Tuning a minibinder against bacterial Cas2

The target is the bacterial CRISPR-associated endoribonuclease Cas2: MKTKKSKNSIIICYDISNTKVRTKFSKFLEKYGVRLQMSVFELEHSTRLLNVIEEQIKQYFEPLFEDCDSIFIFYTNLNKAVRYGASKHLDNGLIFLDFTEGG

The starting design is a 72-residue minibinder: EIVVDVGGHRFVYDAENGRESLREAFRRLAPVVNPAVSEILERLIEEAEDDEEQRNLFEFLVALFRILARQQ

In silico complex, binder last:
């Protein structure tokens, strides 16, 4: 057994432009976890908490996003990442200059 | 191989050298993360064992850098 995996936690980071929306999101996260630094939280993963967080993001926060706003969640026990954001437009402005697949 | 450019910083994931790819990405992050975040990321890099886990973590590291670098 190599090493203990991270303790069923999720890491949330975000970039939310509107200060009122950003403050509401951070206060929401403070109910369930700890701030590691600006815009980065660690929460304990539970199925119930996951559902609450994702529902709140979809129903309340995502409709309030500005164009470059985003929330990124990493599920450490699943090694999976989930992105929420209004920047799905085709402007290719997020990150990609060159995509080379492993084939 | 996955190549992503974020704010003039190039991130490369090479499946044959996945853990080293993660370490390079982490070096880009080190200036913008505090010690608590650094410690978590180092553990995640060591815990990621197969290509899928390492690739998913790579995507997270890139996204994290994008978010934190914009706040600089």
């Amino acid at each position: 057994m190599k090493t203990k995996k991270s303790k069923n936690s999720i890491i949330i980071c975000y970039d939310i432009s509107n200060t009122k929306v950003r403050t509401k999101f951070s206060k929401f996260l403070e109910k369930y976890g700890v701030r590691l630094q600006m815009s980065v939280f660690e929460l304990e993963h539970s199925t119930r908490l996951l559902n609450v967080i994702e529902e709140q993001i979809k129903q309340y926060f995502e409709p309030l996003f500005e164009d470059c706003d985003s929330i990124f969640i990493f599920y450490t026990n699943l090694n999976k990442a989930v992105r929420y954001g209004a920047s799905k437009h085709l402007d290719n402005g997020l990150i990609f200059l060159d995509f080379t697949e492993g084939g | 191989e996955i190549v992503v450019d974020v704010g003039g910083h190039r991130f490369v994931y090479d499946a044959e050298n996945g853990r080293e790819s993660l370490r390079e990405a982490f070096r880009r992050l080190a200036p913008v993360v505090n010690p608590a975040v650094s410690e978590i990321l180092e553990r995640l890099i060591e815990e990621a064992e197969d290509d899928e886990e390492q690739r998913n973590l790579f995507e997270f590291l890139v996204a994290l850098f994008r978010i934190l670098a914009r706040q600089q």

The site is largely a face of the target's β-sheet, where Ile11, Cys13, Leu36, Phe72 and Phe74 form a nonpolar patch bordered by Lys5, Asp15, Gln37 and Asn79. The binder covers it with helices 2 and 3, while the end of helix 1 and the following loop hydrogen-bond to target Gln37. All structures and binding outcomes here come from computational prediction, and none has been measured. Each variant is compared with the parent sequence, meaning the best design up to that point, and mutations always refer to the binder.

The first variant combines Val6→Arg, Glu49→Tyr and Leu68→Tyr. Val6, in strand 1, has no stable target contact, loop residue Glu49 grazes target Lys2, and Leu68, in helix 3, brushes target Gln37, Met38 and Val40. In the model, the combination appears to compromise binding, and it is set aside. Tyr68 hydrogen-bonds to target Gln37 and the Met38 backbone, Arg6 hardly reaches the target, and Tyr49 makes no lasting contact. Binder Glu53 loses its salt bridge to target Lys5, but the decline cannot be assigned to one change.

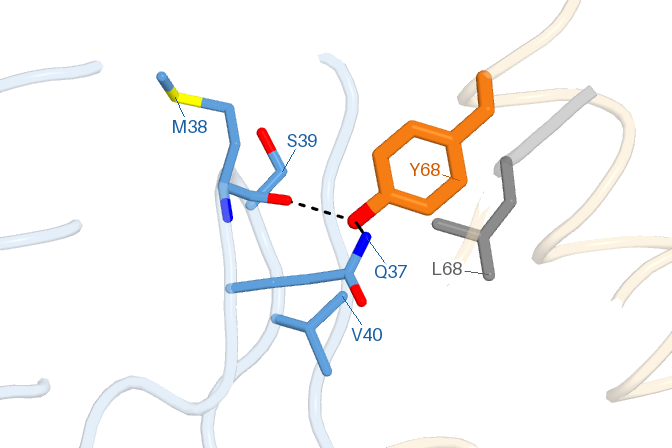
Leu68→Tyr beside target Gln37, Met38 and Val40, with the old side chain gray, the new one orange and target residues blue. Dashes in these pictures mark polar contacts in a single prediction; some don't hold up in repeat predictions, and the text doesn't count them.

Glu53→Asp shortens a helix 3 side chain that forms that salt bridge and rests against target Asn79. The mutation is predicted to be affinity-enhancing, and the variant becomes the parent sequence. Asp53 stays against Asn79 but gives up the salt bridge, and binder Asn56 stops packing against Asn79. These contacts do not explain the gain, though they suggest that the bridge is dispensable.

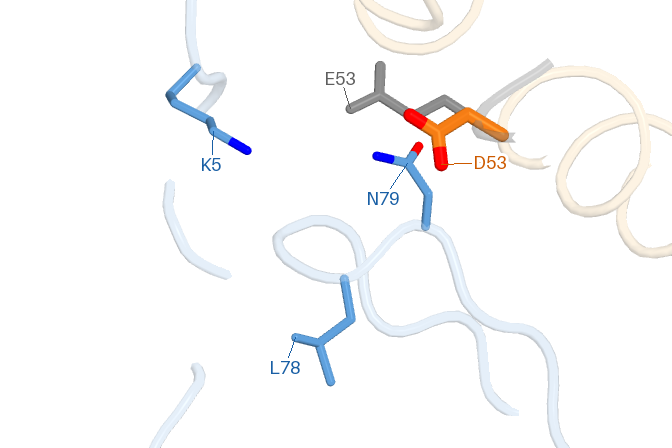
Glu53→Asp with target Lys5, Leu78 and Asn79.

Phe60→Tyr adds a hydroxyl to the helix 3 ring lying on target Ile11, Cys13, Phe72 and Phe74. The computed affinity roughly equals that of the parent sequence, so Phe60 stays. Tyr60 hydrogen-bonds to the backbone of target Ile11 and Phe72 and keeps extensive packing. The new bonds may only repay the cost of removing a hydroxyl from water.

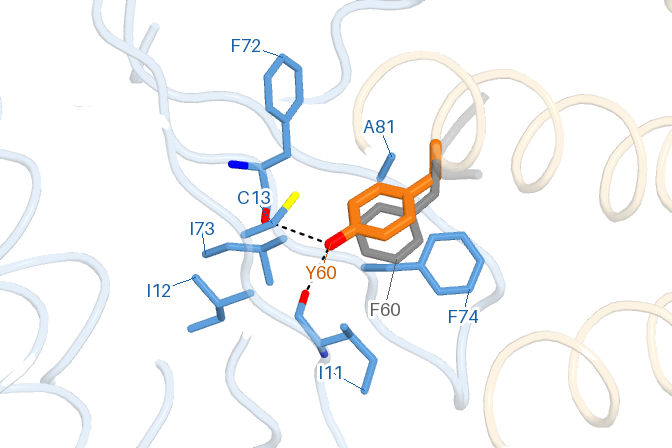
Phe60→Tyr among target Ile11, Cys13, Phe72 and Phe74.

The next variant carries Val32→Ile, Glu47→His and Phe58→Tyr. Val32, in helix 1, bonds through its backbone to target Gln37, Glu47 in helix 2 hydrogen-bonds to target Ser6, and Phe58 in helix 3 has no regular partner on the target. The set is instructive because it leaves predicted binding about where it was, and it is not adopted. Ile32 keeps the backbone bond, while His47 and Tyr58 make no persistent contact. The bond to Ser6 probably contributes little.

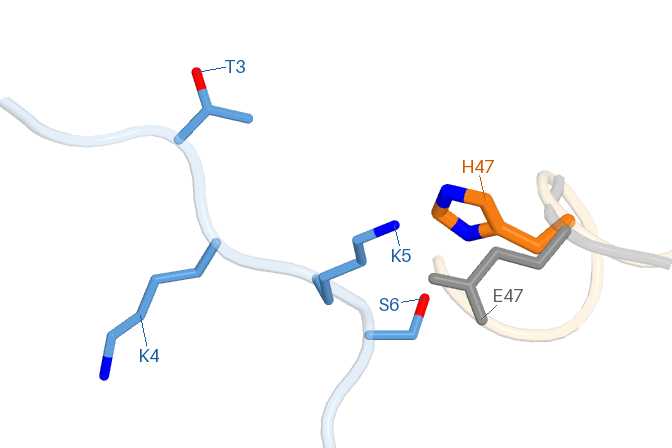
Glu47→His near target Lys4, Lys5 and Ser6.

Val37→Lys, Glu59→Asn and Leu68→Phe are made together. Val37, in helix 2, sits against target Leu36 and Gln37. In helix 3, Glu59 pairs with target Arg83 and Leu68 touches target Val40. The modelled interface binds far worse, and the variant is dropped. No reliable arrangement of the complex emerges. A charge forced against target Leu36 is a plausible cause, although the other mutations may contribute.

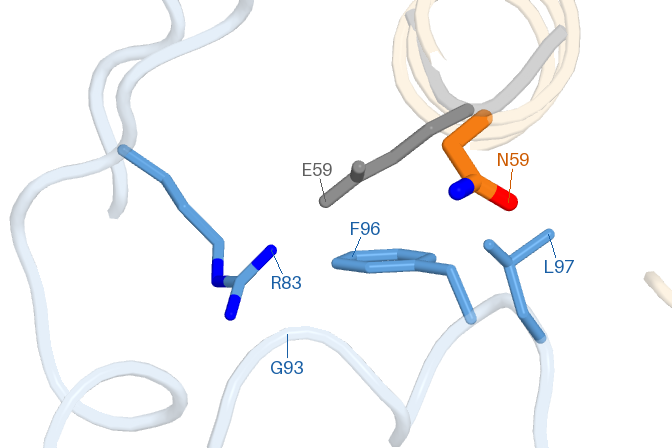
Glu59→Asn laid onto the parent's pose, near target Arg83, Phe96 and Leu97.

Leu57→Val trims a helix 3 residue that packs against target Phe74. This is an affinity-reducing change in the prediction, so leucine is retained. Val57 only skims target Phe74 and Asn79. Valine is shorter and less favorable in a helix, and either lost reach or a weaker helix could account for the result.

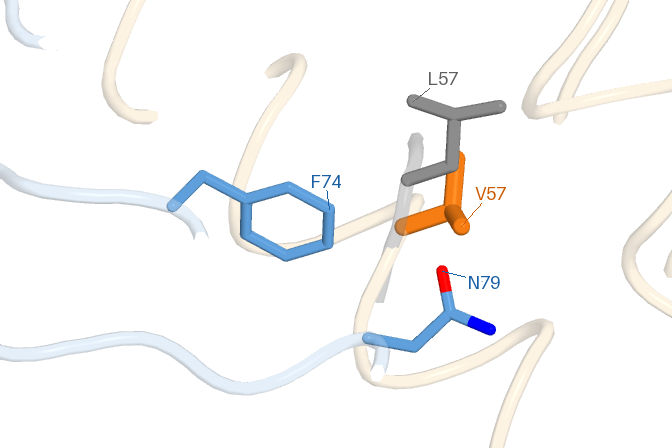
Leu57→Val with target Phe74 and Asn79.

Glu1→Pro, Val33→Ala and Arg70→Lys come next. Glu1, at the N-terminus, has no consistent target contact, loop residue Val33 grazes target Gln37, and Arg70 in helix 3 forms a salt bridge with target Asp15. The trio appears to boost modelled binding, and all three pass into the parent sequence. Lys70 keeps the bridge and also packs against Asp15, while Pro1 and Ala33 remain as peripheral as their predecessors. The binder shifts, bringing its Leu68 against target Gln37. A better overall seating may be responsible, but no single mutation can be credited.

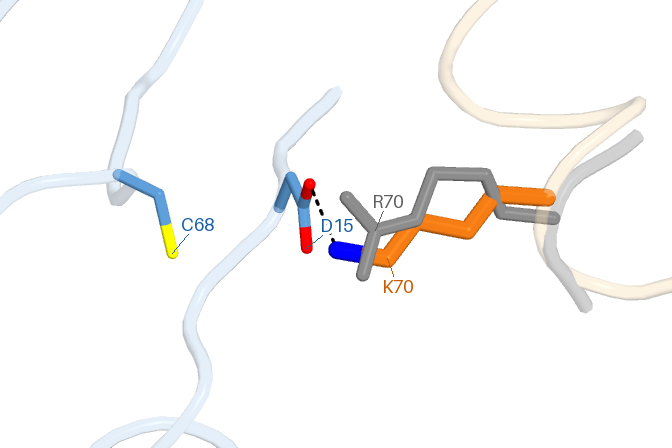
Arg70→Lys with target Asp15 and Cys68.

Leu44→Ile alters the branching of a helix 2 residue that covers target Phe74 and Thr76. It is predicted to be affinity-neutral and is not carried forward. Ile44 touches the same two residues despite a shift in the binder's position, which suggests that this spot does not demand an exact shape.

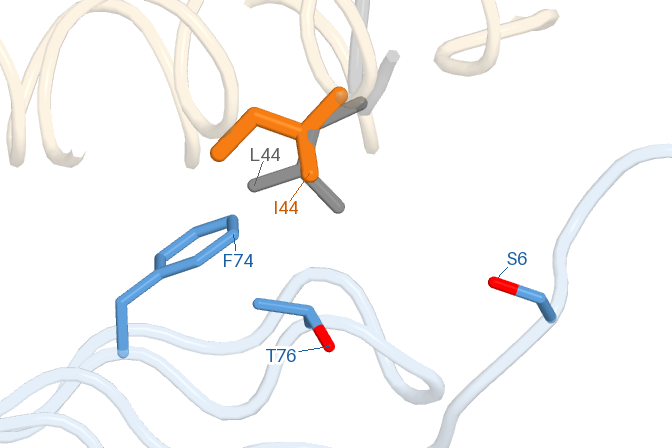
Leu44→Ile with target Ser6, Phe74 and Thr76.

Another variant joins Val6→Ala, Glu52→Ala and Leu68→Asn. Val6 now brushes target Leu94, Glu52 in helix 3 has no steady partner on the target, and Leu68 lies against target Gln37. The expected affinity trails that of the parent sequence by a wide margin, and the variant is discarded. Asn68 hydrogen-bonds to Gln37, and neither alanine engages the target. The binder moves, losing the backbone bond from its Val32 to target Gln37 and the packing of its Ile67 on target Phe72. The new bond may compete with the old one, or the smaller side chains may loosen the binder's fold.

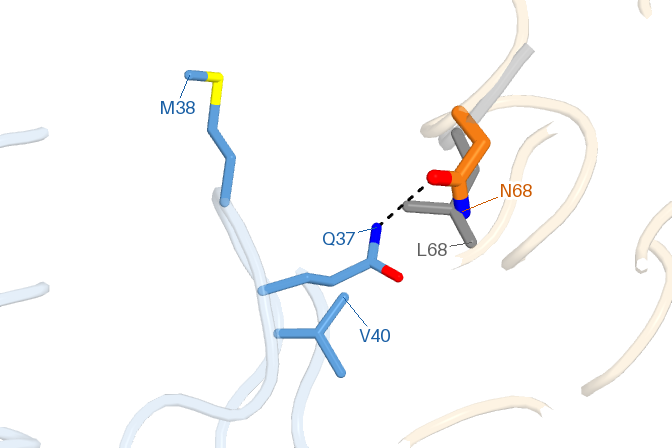
Leu68→Asn with target Gln37, Met38 and Val40.

Ile2→Leu, Val32→Ile and Asp53→Asn are all conservative in size. Ile2, in strand 1, lightly touches target Leu97, Val32 makes its backbone bond to target Gln37, and Asp53 rests on target Asn79. They merit attention because together they scarcely move predicted binding, and the parent sequence stands. Leu2 loses its slight contact, while Ile32 and Asn53 preserve theirs. Position 53 apparently does not need a negative charge.

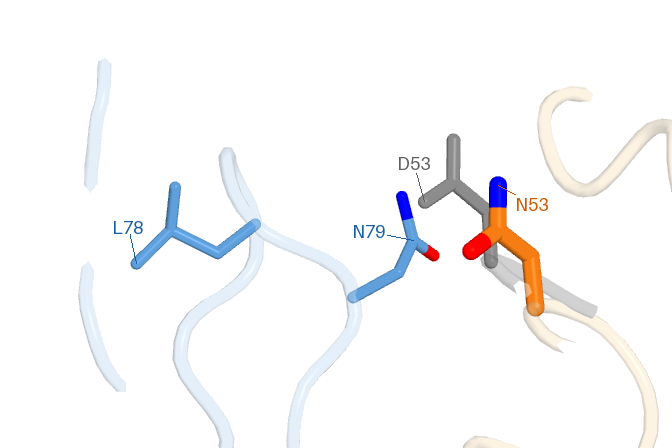
Asp53→Asn with target Leu78 and Asn79.

The following variant has Arg43→Ser, Phe60→Arg and Val62→Ala. Arg43, in helix 2, grazes target Ser6, Phe60 fills the nonpolar patch, and Val62 in helix 3 has no stable target contact. This interface is computed to bind far worse, and the mutations are rejected. Ser43 and Ala62 make no lasting contact, and Arg60 keeps target Phe72 and Phe74 but loses Ile11 and Cys13. The binder shifts, and its Ile40, Asp53 and Asn56 also lose contacts. Placing a charge on the patch is the likeliest cause, though it is not tested alone.

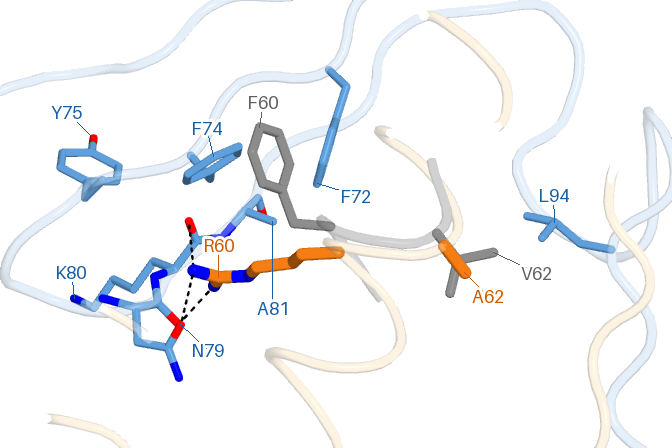
Phe60→Arg and Val62→Ala near target Phe72, Phe74 and Leu94.

Asp53→Glu, Glu59→Phe and Gln71→Asn all fall in helix 3. Asp53 touches target Asn79, Glu59 now lies against target Leu97 and Phe99, and Gln71 meets target Met38 and hydrogen-bonds to Ser39. For the modelled complex this is an affinity-neutral change, and it is not kept. Glu53 and Asn71 reproduce the old contacts, while Phe59 touches only Phe99. Restoring glutamate at 53 has no evident net cost in this company, so aspartate's earlier advantage may depend on context.

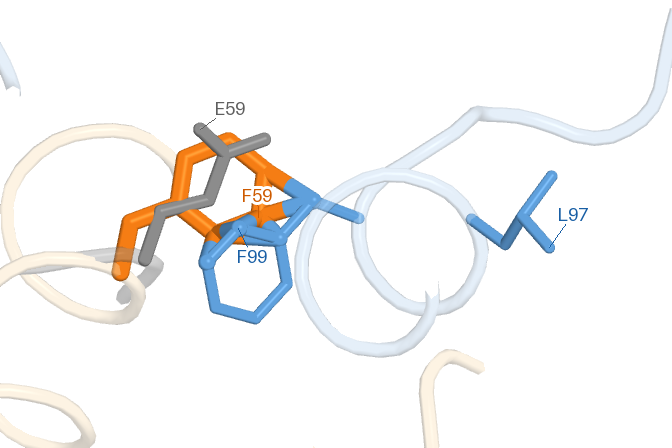
Glu59→Phe with target Leu97 and Phe99.

Glu59→Asp, made alone, shortens the side chain beside target Leu97 and Phe99. In the calculation it appears to be neutral, and Glu59 remains. Asp59 keeps both contacts and adds a hydrogen bond to the backbone of target Asp98, while binder Arg66 gains a salt bridge to target Asp91. Such polar contacts at the rim compete with water, which may be why they bring no benefit.

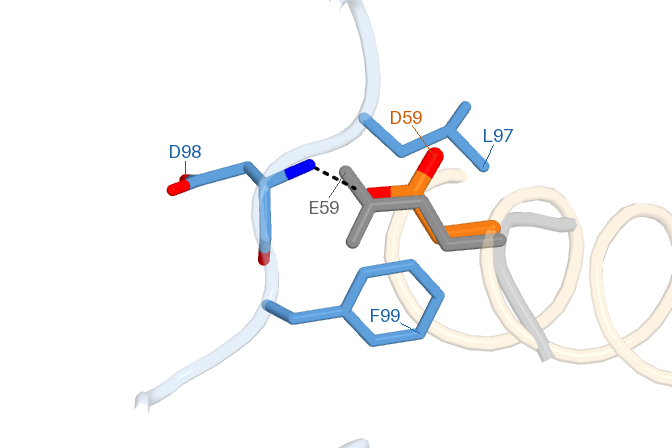
Glu59→Asp with target Leu97, Asp98 and Phe99.

Val6→Arg, Ile40→Trp and Asn56→Tyr enlarge three side chains. Val6 brushes target Leu94, Ile40 in helix 2 packs against target Ile11, and Asn56 in helix 3 hydrogen-bonds to the backbone of target Asn79. The combination is predicted to be strongly affinity-reducing and is abandoned. Trp40 spreads over target Ser9, Ile11, Glu42 and Thr76, Tyr56 trades the hydrogen bond for packing on target Asn79 and Lys80, and Arg6 remains marginal. The binder is displaced, so the added bulk may wedge it out of its preferred position.

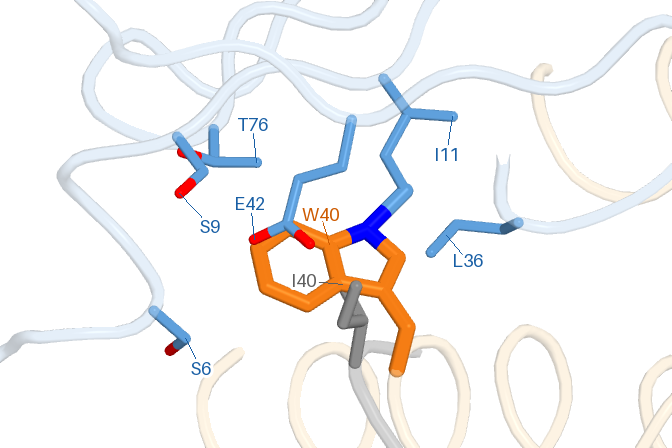
Ile40→Trp among target Ser9, Ile11, Glu42 and Thr76.

Phe60→Lys, Val62→Trp and Gln71→Tyr also form one variant. Phe60 occupies the center of the patch, Val62 does not engage the target, and Gln71 contacts target Met38 and Ser39. The computed affinity falls far short of that of the parent sequence, which is retained. The model finds no trustworthy way to dock this binder. As with arginine, a charge at 60 probably suits the nonpolar surface poorly, but the two new rings could also interfere.

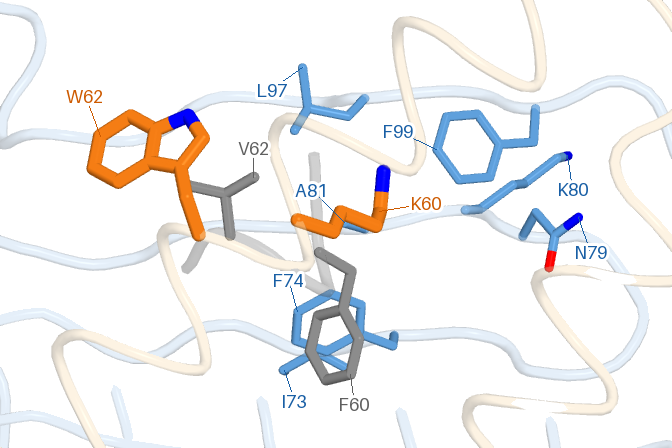
Phe60→Lys and Val62→Trp near target Phe74, Leu97 and Phe99.

Leu44→Lys, Leu68→Thr and Gln71→Met change residues that touch, respectively, target Phe74 and Thr76, target Gln37, and target Met38 and Ser39. The set deserves notice because it severely impairs predicted binding, and it is not adopted. The binding geometry is too uncertain to assign contacts. Lysine at 44 would bring a positive charge toward target Phe74 and near target Lys5, a possible mismatch, but replacing Leu68 or Gln71 may matter too.

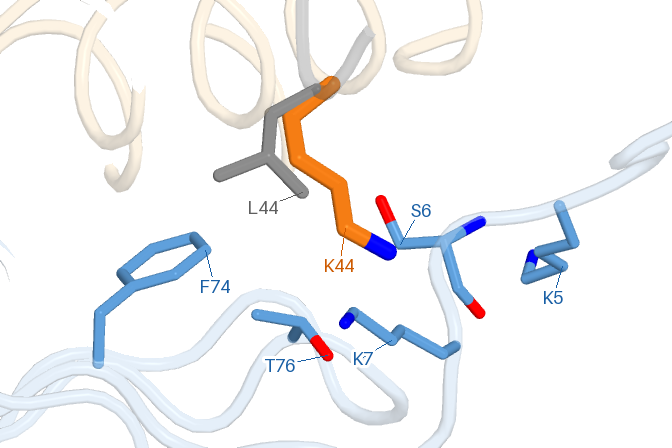
Leu44→Lys laid onto the parent's pose, near target Lys5, Phe74 and Thr76.

Leu44→Ala is paired with Glu59→Gln and Lys70→Leu. Leu44 covers target Phe74 and Thr76, Glu59 lies on target Leu97 and Phe99, and Lys70 bridges to target Asp15. The modelled interface binds about as well as before, so the parent sequence is unchanged. Ala44 hardly reaches Phe74, Leu70 loses Asp15, and binder Gln71 lets go of target Met38 and Ser39. Gln59, however, hydrogen-bonds to the backbone of target Asp98 and Phe99. Either gains offset losses, or bulk at 44 and the bridge at 70 matter less than their contacts suggest.

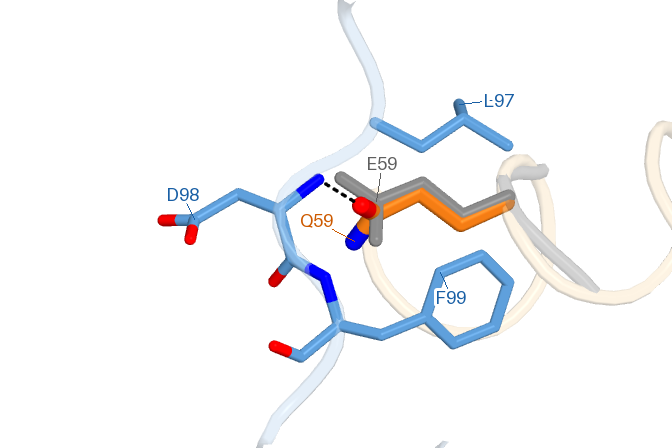
Glu59→Gln with target Leu97, Asp98 and Phe99.

Ile67→Phe places a ring in helix 3 where isoleucine packs against target Cys13, Tyr14 and Phe72. This is a strongly affinity-reducing change in the model, and Ile67 stays. Phe67 keeps all three contacts and adds target Asp15, but the binder shifts and its Phe60 loses target Cys13. The ring is probably too large for the space and disturbs the packing nearby.

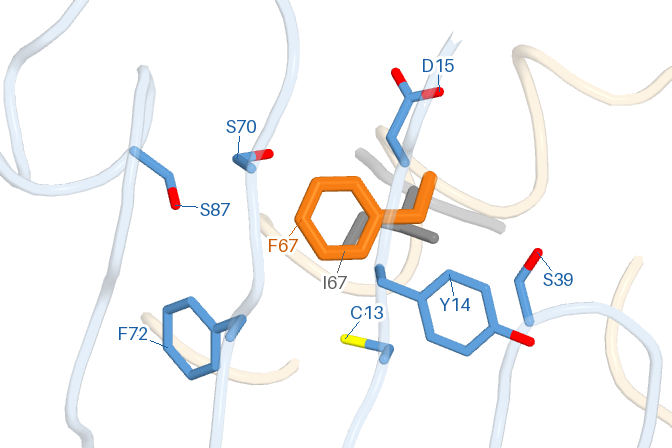
Ile67→Phe among target Cys13, Tyr14, Asp15 and Phe72.

The best design overall carries Glu1→Pro, Val33→Ala, Glu53→Asp and Arg70→Lys. Its interface is modelled with confidence, and it is predicted to bind far better than the starting design.

Its sequence is: PIVVDVGGHRFVYDAENGRESLREAFRRLAPVANPAVSEILERLIEEAEDDEDQRNLFEFLVALFRILAKQQ

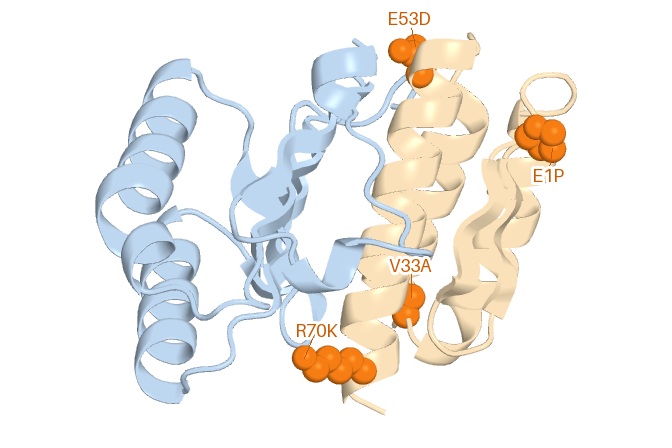
The final complex, with the target pale blue, the binder pale orange and the side chains that differ from the start as orange spheres.

The predictions favor a binder that covers the target's Ile11, Cys13, Phe72 and Phe74 with closely fitted nonpolar side chains. The best-supported choices are an uncharged aromatic at binder position 60, leucine over valine at 57, and isoleucine over phenylalanine at 67. Binder Val37, Ile40, Ala63 and Leu64 complete this surface, and position 44 accepts leucine, isoleucine and, in one combination, alanine. Around it, the favored design keeps hydrogen bonds from its Val32 and Asn34 to target Gln37 and from its Asn56 to target Asn79. Asp53 and Lys70 accompany the gains, although neither charge appears essential, and position 59 tolerates varied chemistry.

The predictions disfavor variants with a positive charge at 37, 44 or 60, large rings at 40 and 56, or replacements for Val6 or Leu68, though all of these were tested only alongside other mutations. Extra contacts alone are a poor guide on this target, where an undisturbed nonpolar core seems to count for more than additional bonds at the rim.